Designing a minibinder against a Deinococcus DUF3224 family protein

The target was a DUF3224 family protein from Deinococcus.

Target sequence: MSAVASGTFAVTFRPPGDLPAVVPGIQELAFDKLWTGDLSGHSQGHMLAYAQTAYVALEVFTGTLAGRTGQFAFAHLGDQAQGQQRLLYRIVEGSGQGDLSGICGELSLSITDQEHRYAVHYTL

Starting binder sequence: SRRVPSADEFVNALRIIAVWQLPEEALENAISWLERFKDDYAKMPREEYRKLVDRVEKVLEAILARIREEAGEEKYRKRKKEYDEIMRKLRSQ

Computed backbone of the complex, before any changes:
């Protein structure tokens, strides 16, 4: 089954942790998200940022997706050049638990009216 | 976190959220961090503290500029008041 889940999320970052630097310019930040809409719940994750130009992150969502209760992970990469941000967000295949077992897909994000508006294209 | 980030760690983290977070969220997040640590940073040698506050001001002003450009004048005016208050607290130490 293929479908699209839509809504918004809000992000809060925690202050820098104590992560030993392997390469200068890499910094870890933990974050929390509150998801509203077809995804309803919370996620927690960690970001590794290289200066102000790129990051990777893993996060785990817990909650409901269109009435299905469970858990799954997102993996994402962001980079920017000349003020243009590019984002890749994928559901980690195999990470689904509960009623979300077997979920696959990816997330697209748009910024409208100072909101992160997501569209998750998924299969179950 | 129980640990106080160094000045460089703190400013770099502010620069990171200034890029990757929505600007109003970034300002709220930054102010929350500053309220958490301002008393700890005020214990630094006076010259080091003033340099930290100058670096923080620069990042927050960039976030405010984004708020004005992206979220409009009304939201900018509200957020400017919050910015003015935290900067007043930092510089009154």
């Amino acid at each position: 089954m293929s479908a699209v889940a839509s809504g918004t999320f809000a992000v809060t970052f925690r202050p820098p942790g104590d992560l030993p630097a392997v390469v200068p310019g890499i910094q870890e930040l933990a974050f929390d998200k509150l998801w509203t809409g077809d995804l309803s719940g919370h996620s927690q994750g960690h970001m590794l940022a290289y200066a102000q130009t790129a990051y990777v992150a893993l996060e785990v969502f817990t909650g409901t997706l269109a009435g299905r209760t469970g858990q799954f992970a997102f993996a994402h990469l962001g980079d920017q050049a000349q003020g243009q941000q590019r984002l890749l967000y994928r559901i980690v295949e195999g990470s689904g638990q509960g009623d979300l077992s077997g979920i696959c897909g990816e997330l697209s994000l748009s910024i409208t009216d100072q909101e992160h508006r997501y569209a998750v294209h998924y299969t179950l | 976190s129980r640990r106080v980030p160094s000045a460089d760690e703190f400013v770099n983290a502010l620069r990171i959220i200034a890029v990757w977070q929505l600007p109003e969220e970034a300002l709220e997040n930054a102010i929350s961090w500053l309220e958490r640590f301002k008393d700890d940073y005020a214990k630094m040698p006076r010259e080091e503290y003033r340099k930290l506050v100058d670096r923080v001001e620069k990042v927050l002003e960039a976030i405010l500029a984004r708020i004005r450009e992206e979220a409009g004048e009304e939201k900018y005016r509200k957020r400017k008041k919050e910015y003015d208050e935290i900067m007043r607290k930092l510089r009154s130490q």

All structures and outcomes were computed, and none was measured in the laboratory.

The first candidate carried N12A+V19I+A71S, and its interface with the target was predicted to be weaker than that of the starting design. In the binder's first helix, N12 had hydrogen-bonded to target Q27 and Q52, whereas alanine, lacking an amide, only grazed Q27. The backbone bond from binder E9 to Q27 also disappeared. I19 kept valine's contacts, while S71, in the third helix, drew away from target Q114. The lost hydrogen bonds were a plausible cause, but no change was tested alone. The starting design remained the best design so far.

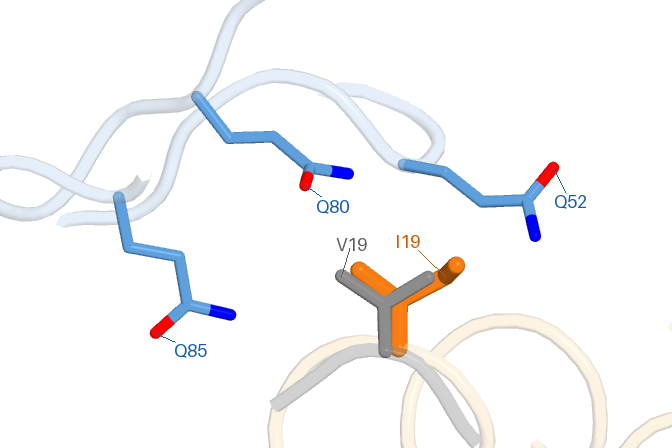
V19I beside target Q52, Q80 and Q85, with the old side chain in gray, the new one in orange and target residues in blue. The close-ups each come from a single predicted structure, whose polar contacts are dashed; only those that persist from model to model count as bonds in the text.

The second candidate, N29D, was predicted to bind less well than the best design so far. In the binder's second helix, N29 had rested against target F13 and hydrogen-bonded to its backbone. Aspartate kept a bond to that backbone but leaned on target T12 instead. The change swapped a neutral amide for a charged group of similar size, though the contacts did not clearly explain the loss. It was set aside.

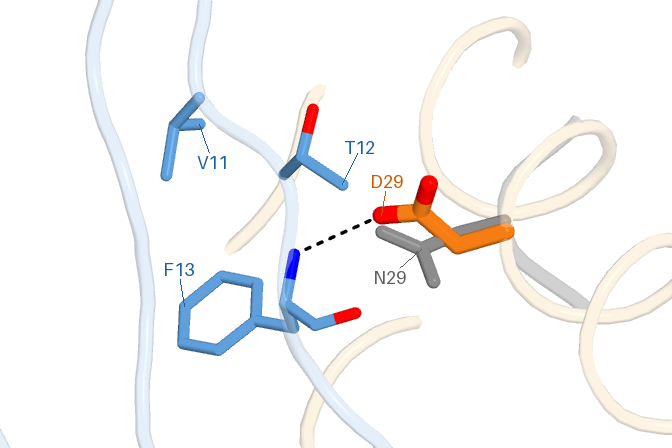
N29D beside target V11, T12 and F13.

The third candidate, L22I, probably made no real difference to predicted affinity. From the loop between the binder's first two helices, both leucine and isoleucine lay against target I111, Q114, E115 and H116. This patch apparently accepted either shape of hydrophobic side chain. L22 was retained.

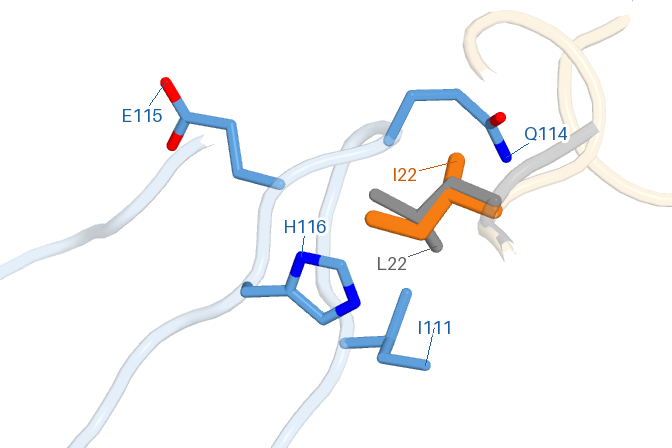
L22I beside target I111, Q114, E115 and H116.

The fourth candidate carried W20E and roughly matched the best design so far in modelled binding. At the end of the first helix, W20 had covered target M47, A54, Y55, G78, D79, Q80 and Q85. Glutamate left that surface, touched target F13 and made a backbone hydrogen bond to target H116. Binder I16 and V19 lost contacts, while binder R3 and A13 gained some. These adjustments may have offset the loss of the ring, which was less essential than its broad footprint suggested. The change was not kept.

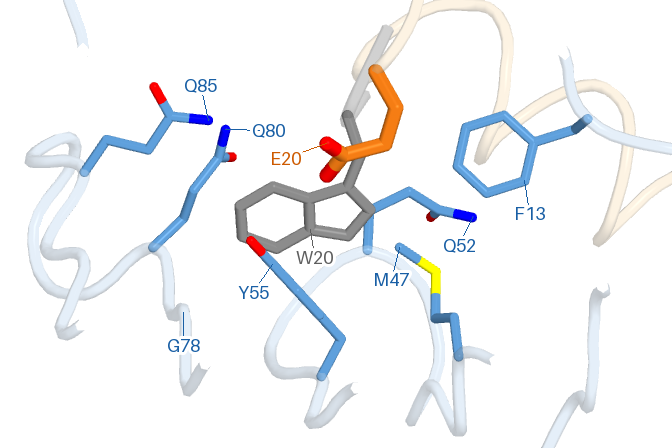
W20E among target F13, M47, Q52, Y55, G78, Q80 and Q85.

For the fifth candidate, A13S+L22Q+P23D, the predicted binding outlook was neutral. S13 touched target P16 as alanine had. Q22 gave up leucine's contacts with target I111, E115 and H116, but stayed near Q114 and hydrogen-bonded to the backbone of D113. D23 lost proline's contact with Q114, and binder E9 and N12 lost their bonds to target Q27. The new polar contact may have provided some compensation. None of these changes was carried forward.

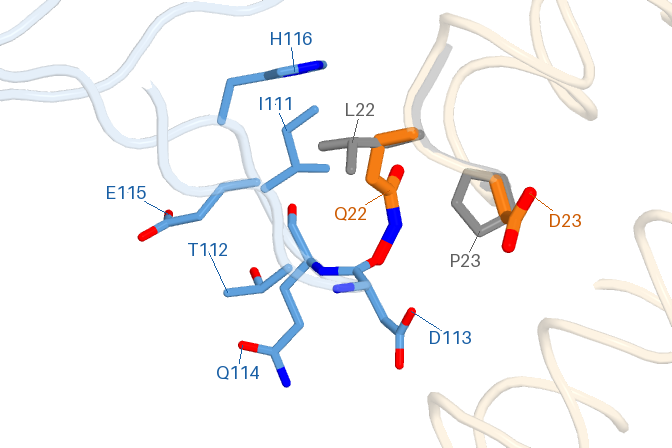
L22Q+P23D beside target residues I111 to H116.

With the sixth candidate, N29F, the interface was predicted to be far weaker than in the best design so far. The model could not place the binder reliably, so no new contacts could be read. Phenylalanine cannot make the side-chain hydrogen bond that asparagine and aspartate had each offered the backbone of target F13, and its bulk may also have crowded the site. It was rejected.

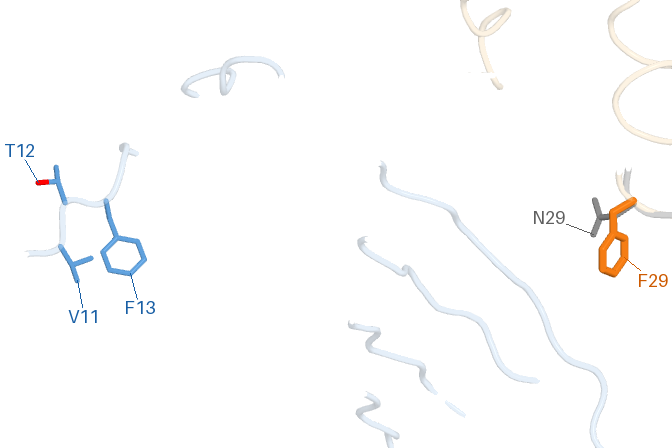
N29F with target V11, T12 and F13.

According to the prediction, the seventh candidate, I17W+W20F+L22K, bound far less well than the best design so far. It too lacked a dependable binding position. The changes enlarged I17, which had rested on target F13, shrank the ring at position 20 and put a charge where L22 had met target I111. Crowding near F13 was one possibility, but the effects could not be separated. All were discarded.

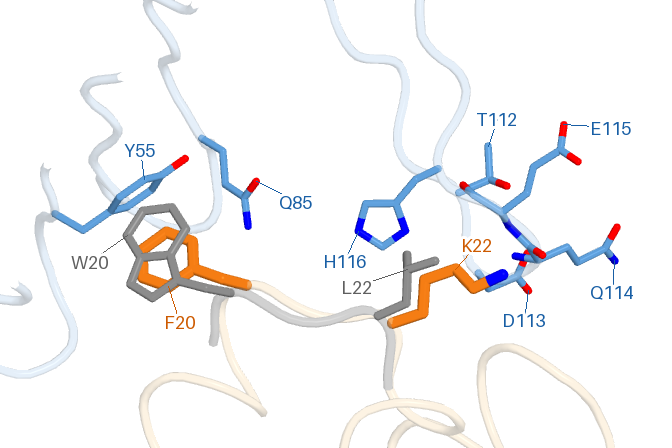
W20F+L22K with target Y55, Q85 and T112 to H116.

The eighth candidate, W20V+Q21V+W33D, probably brought a large loss in predicted affinity, and its placement was again uncertain. Binder Q21 had hydrogen-bonded to the backbone of target V11, and binder W33 to that of F13, while also covering F13, R14 and P15. Since position 20 had already tolerated losing its ring, the other changes were the likelier suspects, though neither was isolated here. The starting design still stood.

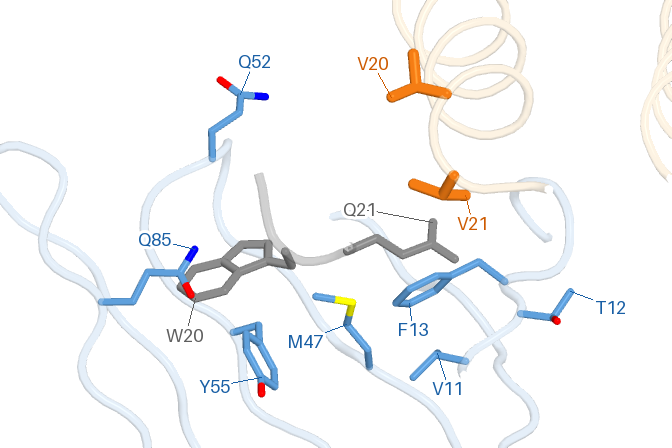
W20V+Q21V, with the variant laid onto the earlier design's pose, near target V11, T12, F13, M47, Q52, Y55 and Q85.

The ninth candidate carried E9K and outperformed the best design so far in modelled binding. In the first helix, E9 had contributed only a backbone hydrogen bond to target Q27. Lysine kept that bond, lay against target G17 and Q27, and hydrogen-bonded to the backbone of target G17 and L19. Its long side chain ends in an amino group that can donate to backbone carbonyls, which glutamate's carboxylate cannot do. That probably explained the gain. E9K was carried forward in the new best design so far.

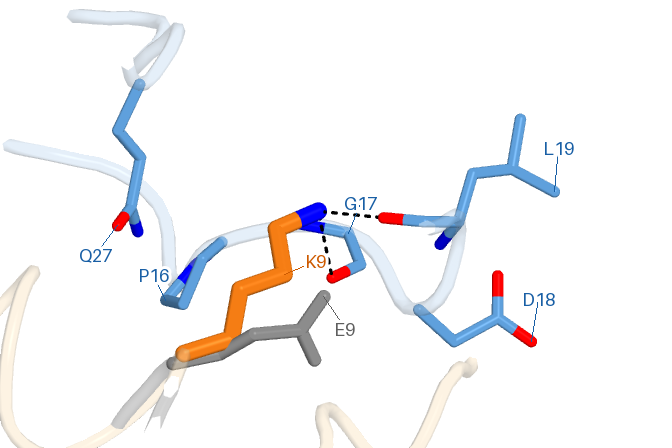
E9K beside target P16, G17, D18, L19 and Q27.

For the tenth candidate, R3L+F37H+A71G, the predicted binding outlook was strongly negative. Near the binder's N-terminus, L3 sat closer to target D18 than arginine had. However, H37 in the second helix scarcely reached target P15, and G71 lost alanine's contact with target Q114. Binder W20, L22 and R36 also lost contacts with target A54, I111 and P15, respectively. Looser nonpolar contact may have been responsible, although the blame could not be divided. The changes were dropped.

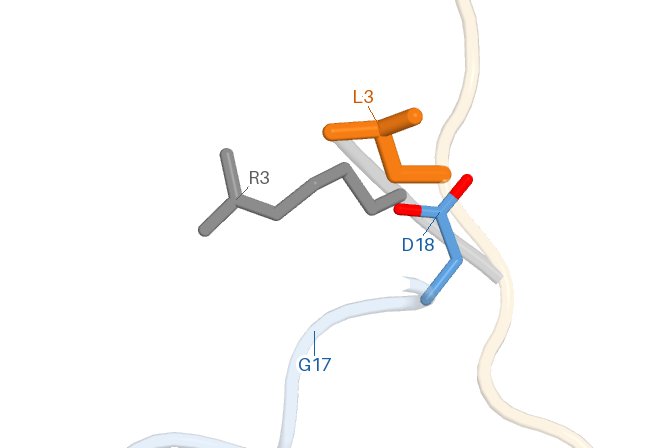
R3L beside target G17 and D18.

With the eleventh candidate, W20F, the interface was predicted to be about as strong as in the best design so far. The smaller ring kept target M47, A54, Y55 and Q80, left G78, D79 and Q85, and reached Q52 and T53. Binder N12 gained a hydrogen bond to Q52 as binder V19 lost its backbone bond to Q85. The exchange appeared even, which also suggested that W20F alone had not undone the seventh candidate. Tryptophan stayed in place.

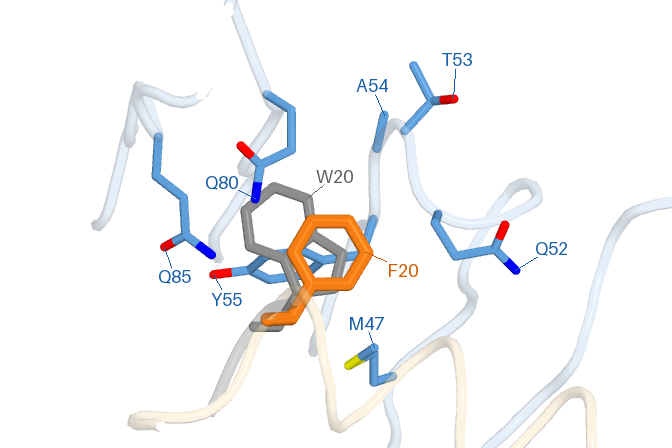
W20F among target M47, Q52, T53, A54, Y55, Q80 and Q85.

The twelfth candidate, R15K, was predicted to bind no differently from the best design so far. Both residues lay against target Q52 from the first helix, so arginine's guanidinium group seemed to supply nothing special. R15 was retained.

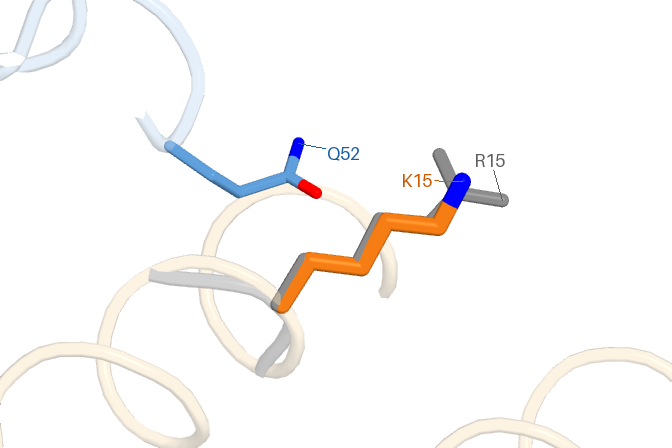
R15K beside target Q52.

The thirteenth candidate tried N29D again, now alongside K9, and probably suffered a large loss in predicted affinity. As before, aspartate kept a bond to the backbone of target F13 and shifted toward T12. This time binder K9 and N12 also lost interactions with target Q27, and binder A71 lost Q114. The cost may therefore have come from a wider shift of the interface. The change was not adopted.

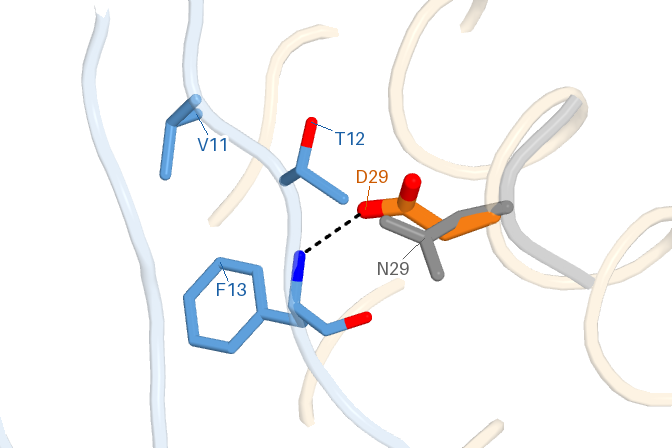
N29D with target V11, T12 and F13.

The fourteenth candidate carried A13G+W20F+N29D and surpassed the best design so far in modelled binding. A13 had touched target P16 and L29, while glycine only brushed Q27 and L29. F20 settled against target Q52, T53, A54 and Y55, and D29 again met T12 and the backbone of F13. Binder N12 gained a hydrogen bond to target Q52, binder E25 gained one to the backbone of target V11, and binder V19 traded its bond to Q85 for contact with Q80.

Alone, W20F had been neutral and N29D unfavorable, so the gain was not a sum of their separate effects. Smaller residues at positions 13 and 20 may have let the helices seat differently, but A13G was never tested alone. All three changes were carried forward in the new best design so far.

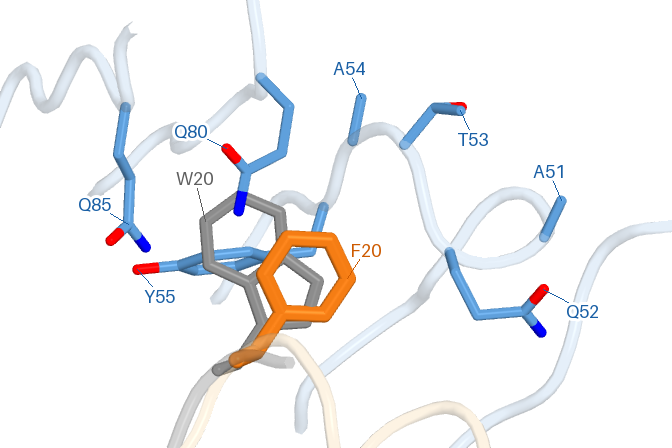
W20F among target A51, Q52, T53, A54, Y55, Q80 and Q85.

For the fifteenth candidate, K9V+F37I+E70R, the predicted binding outlook was strongly negative. Valine kept the backbone bond to target Q27 but could not reproduce lysine's bonds to G17 and L19. I37 lost the ring's contact with target P15. In the third helix, R70 formed a salt bridge with target D113 in place of a backbone bond to Q114. Binder F20 shifted toward target F13 and M47, and binder N12 lost its bond to Q52. Removing lysine probably contributed, given its earlier benefit, and the salt bridge did not rescue the combination. It was rejected.

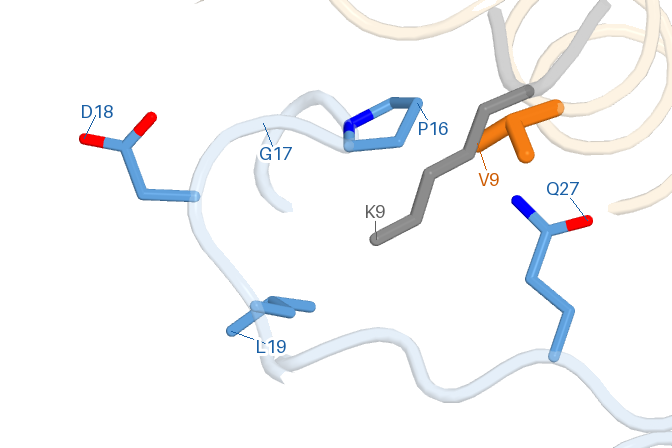
K9V beside target P16, G17, D18, L19 and Q27.

With the sixteenth candidate, R15E, the interface was predicted to be about as strong as in the best design so far. Glutamate lay against target Q52 just as arginine had, and binder R3 gained a salt bridge with target D18. Even reversing the charge mattered little, plausibly because Q52 is uncharged. The change was not kept.

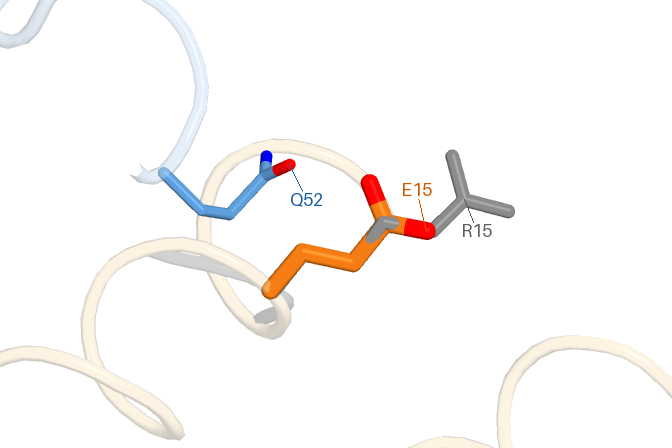
R15E beside target Q52.

According to the prediction, the seventeenth candidate, Q21M, bound about as well as the best design so far. Methionine lost glutamine's hydrogen bond to the backbone of target V11 but lay against both V11 and F13, while binder E25 gained a bond to target H116. These contacts may have made up for the missing bond. Q21 was retained.

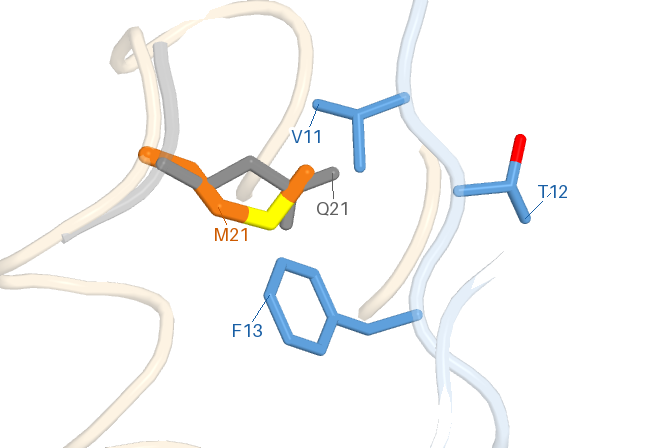
Q21M beside target V11, T12 and F13.

The best design overall was the fourteenth candidate, which differed from the start by E9K+A13G+W20F+N29D. It was predicted to bind far better than the starting design, and its interface was modelled with confidence.

Final binder sequence: SRRVPSADKFVNGLRIIAVFQLPEEALEDAISWLERFKDDYAKMPREEYRKLVDRVEKVLEAILARIREEAGEEKYRKRKKEYDEIMRKLRSQ

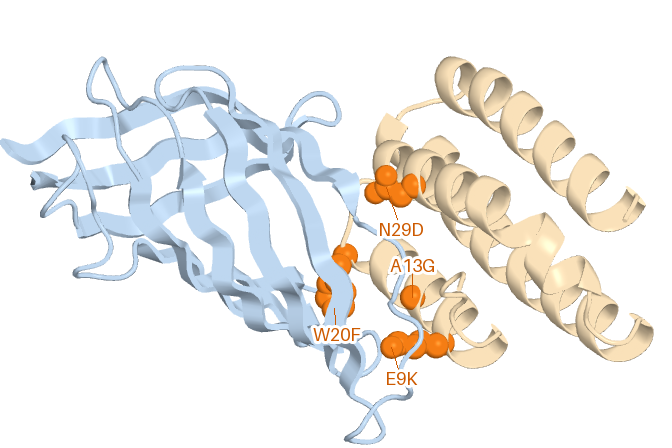
The whole final complex, with the target in pale blue, the binder in pale orange and the side chains that differ from the start as orange spheres.

For this target, the predictions favored hydrogen bonds to exposed backbone, supported by nonpolar contacts. The clearest preference was for lysine at binder position 9, reaching target G17 and L19. Along target V11 to P16, the best design used I17, Q21, E25, a small polar residue at 29, and aromatic W33 and F37. Binder N12 and I16 held the surface around target Q27, while L22 and A71 met the region around target Q114. Positions 15, 20, 21 and 22 tolerated some substitution without predicted gain.

The predictions argued against a bulky ring at position 29, and favored aspartate there only together with G13 and F20. They also disfavored combinations that removed K9, N12, W33 or F37, enlarged I17 or replaced A71, although those warnings came from changes made in groups.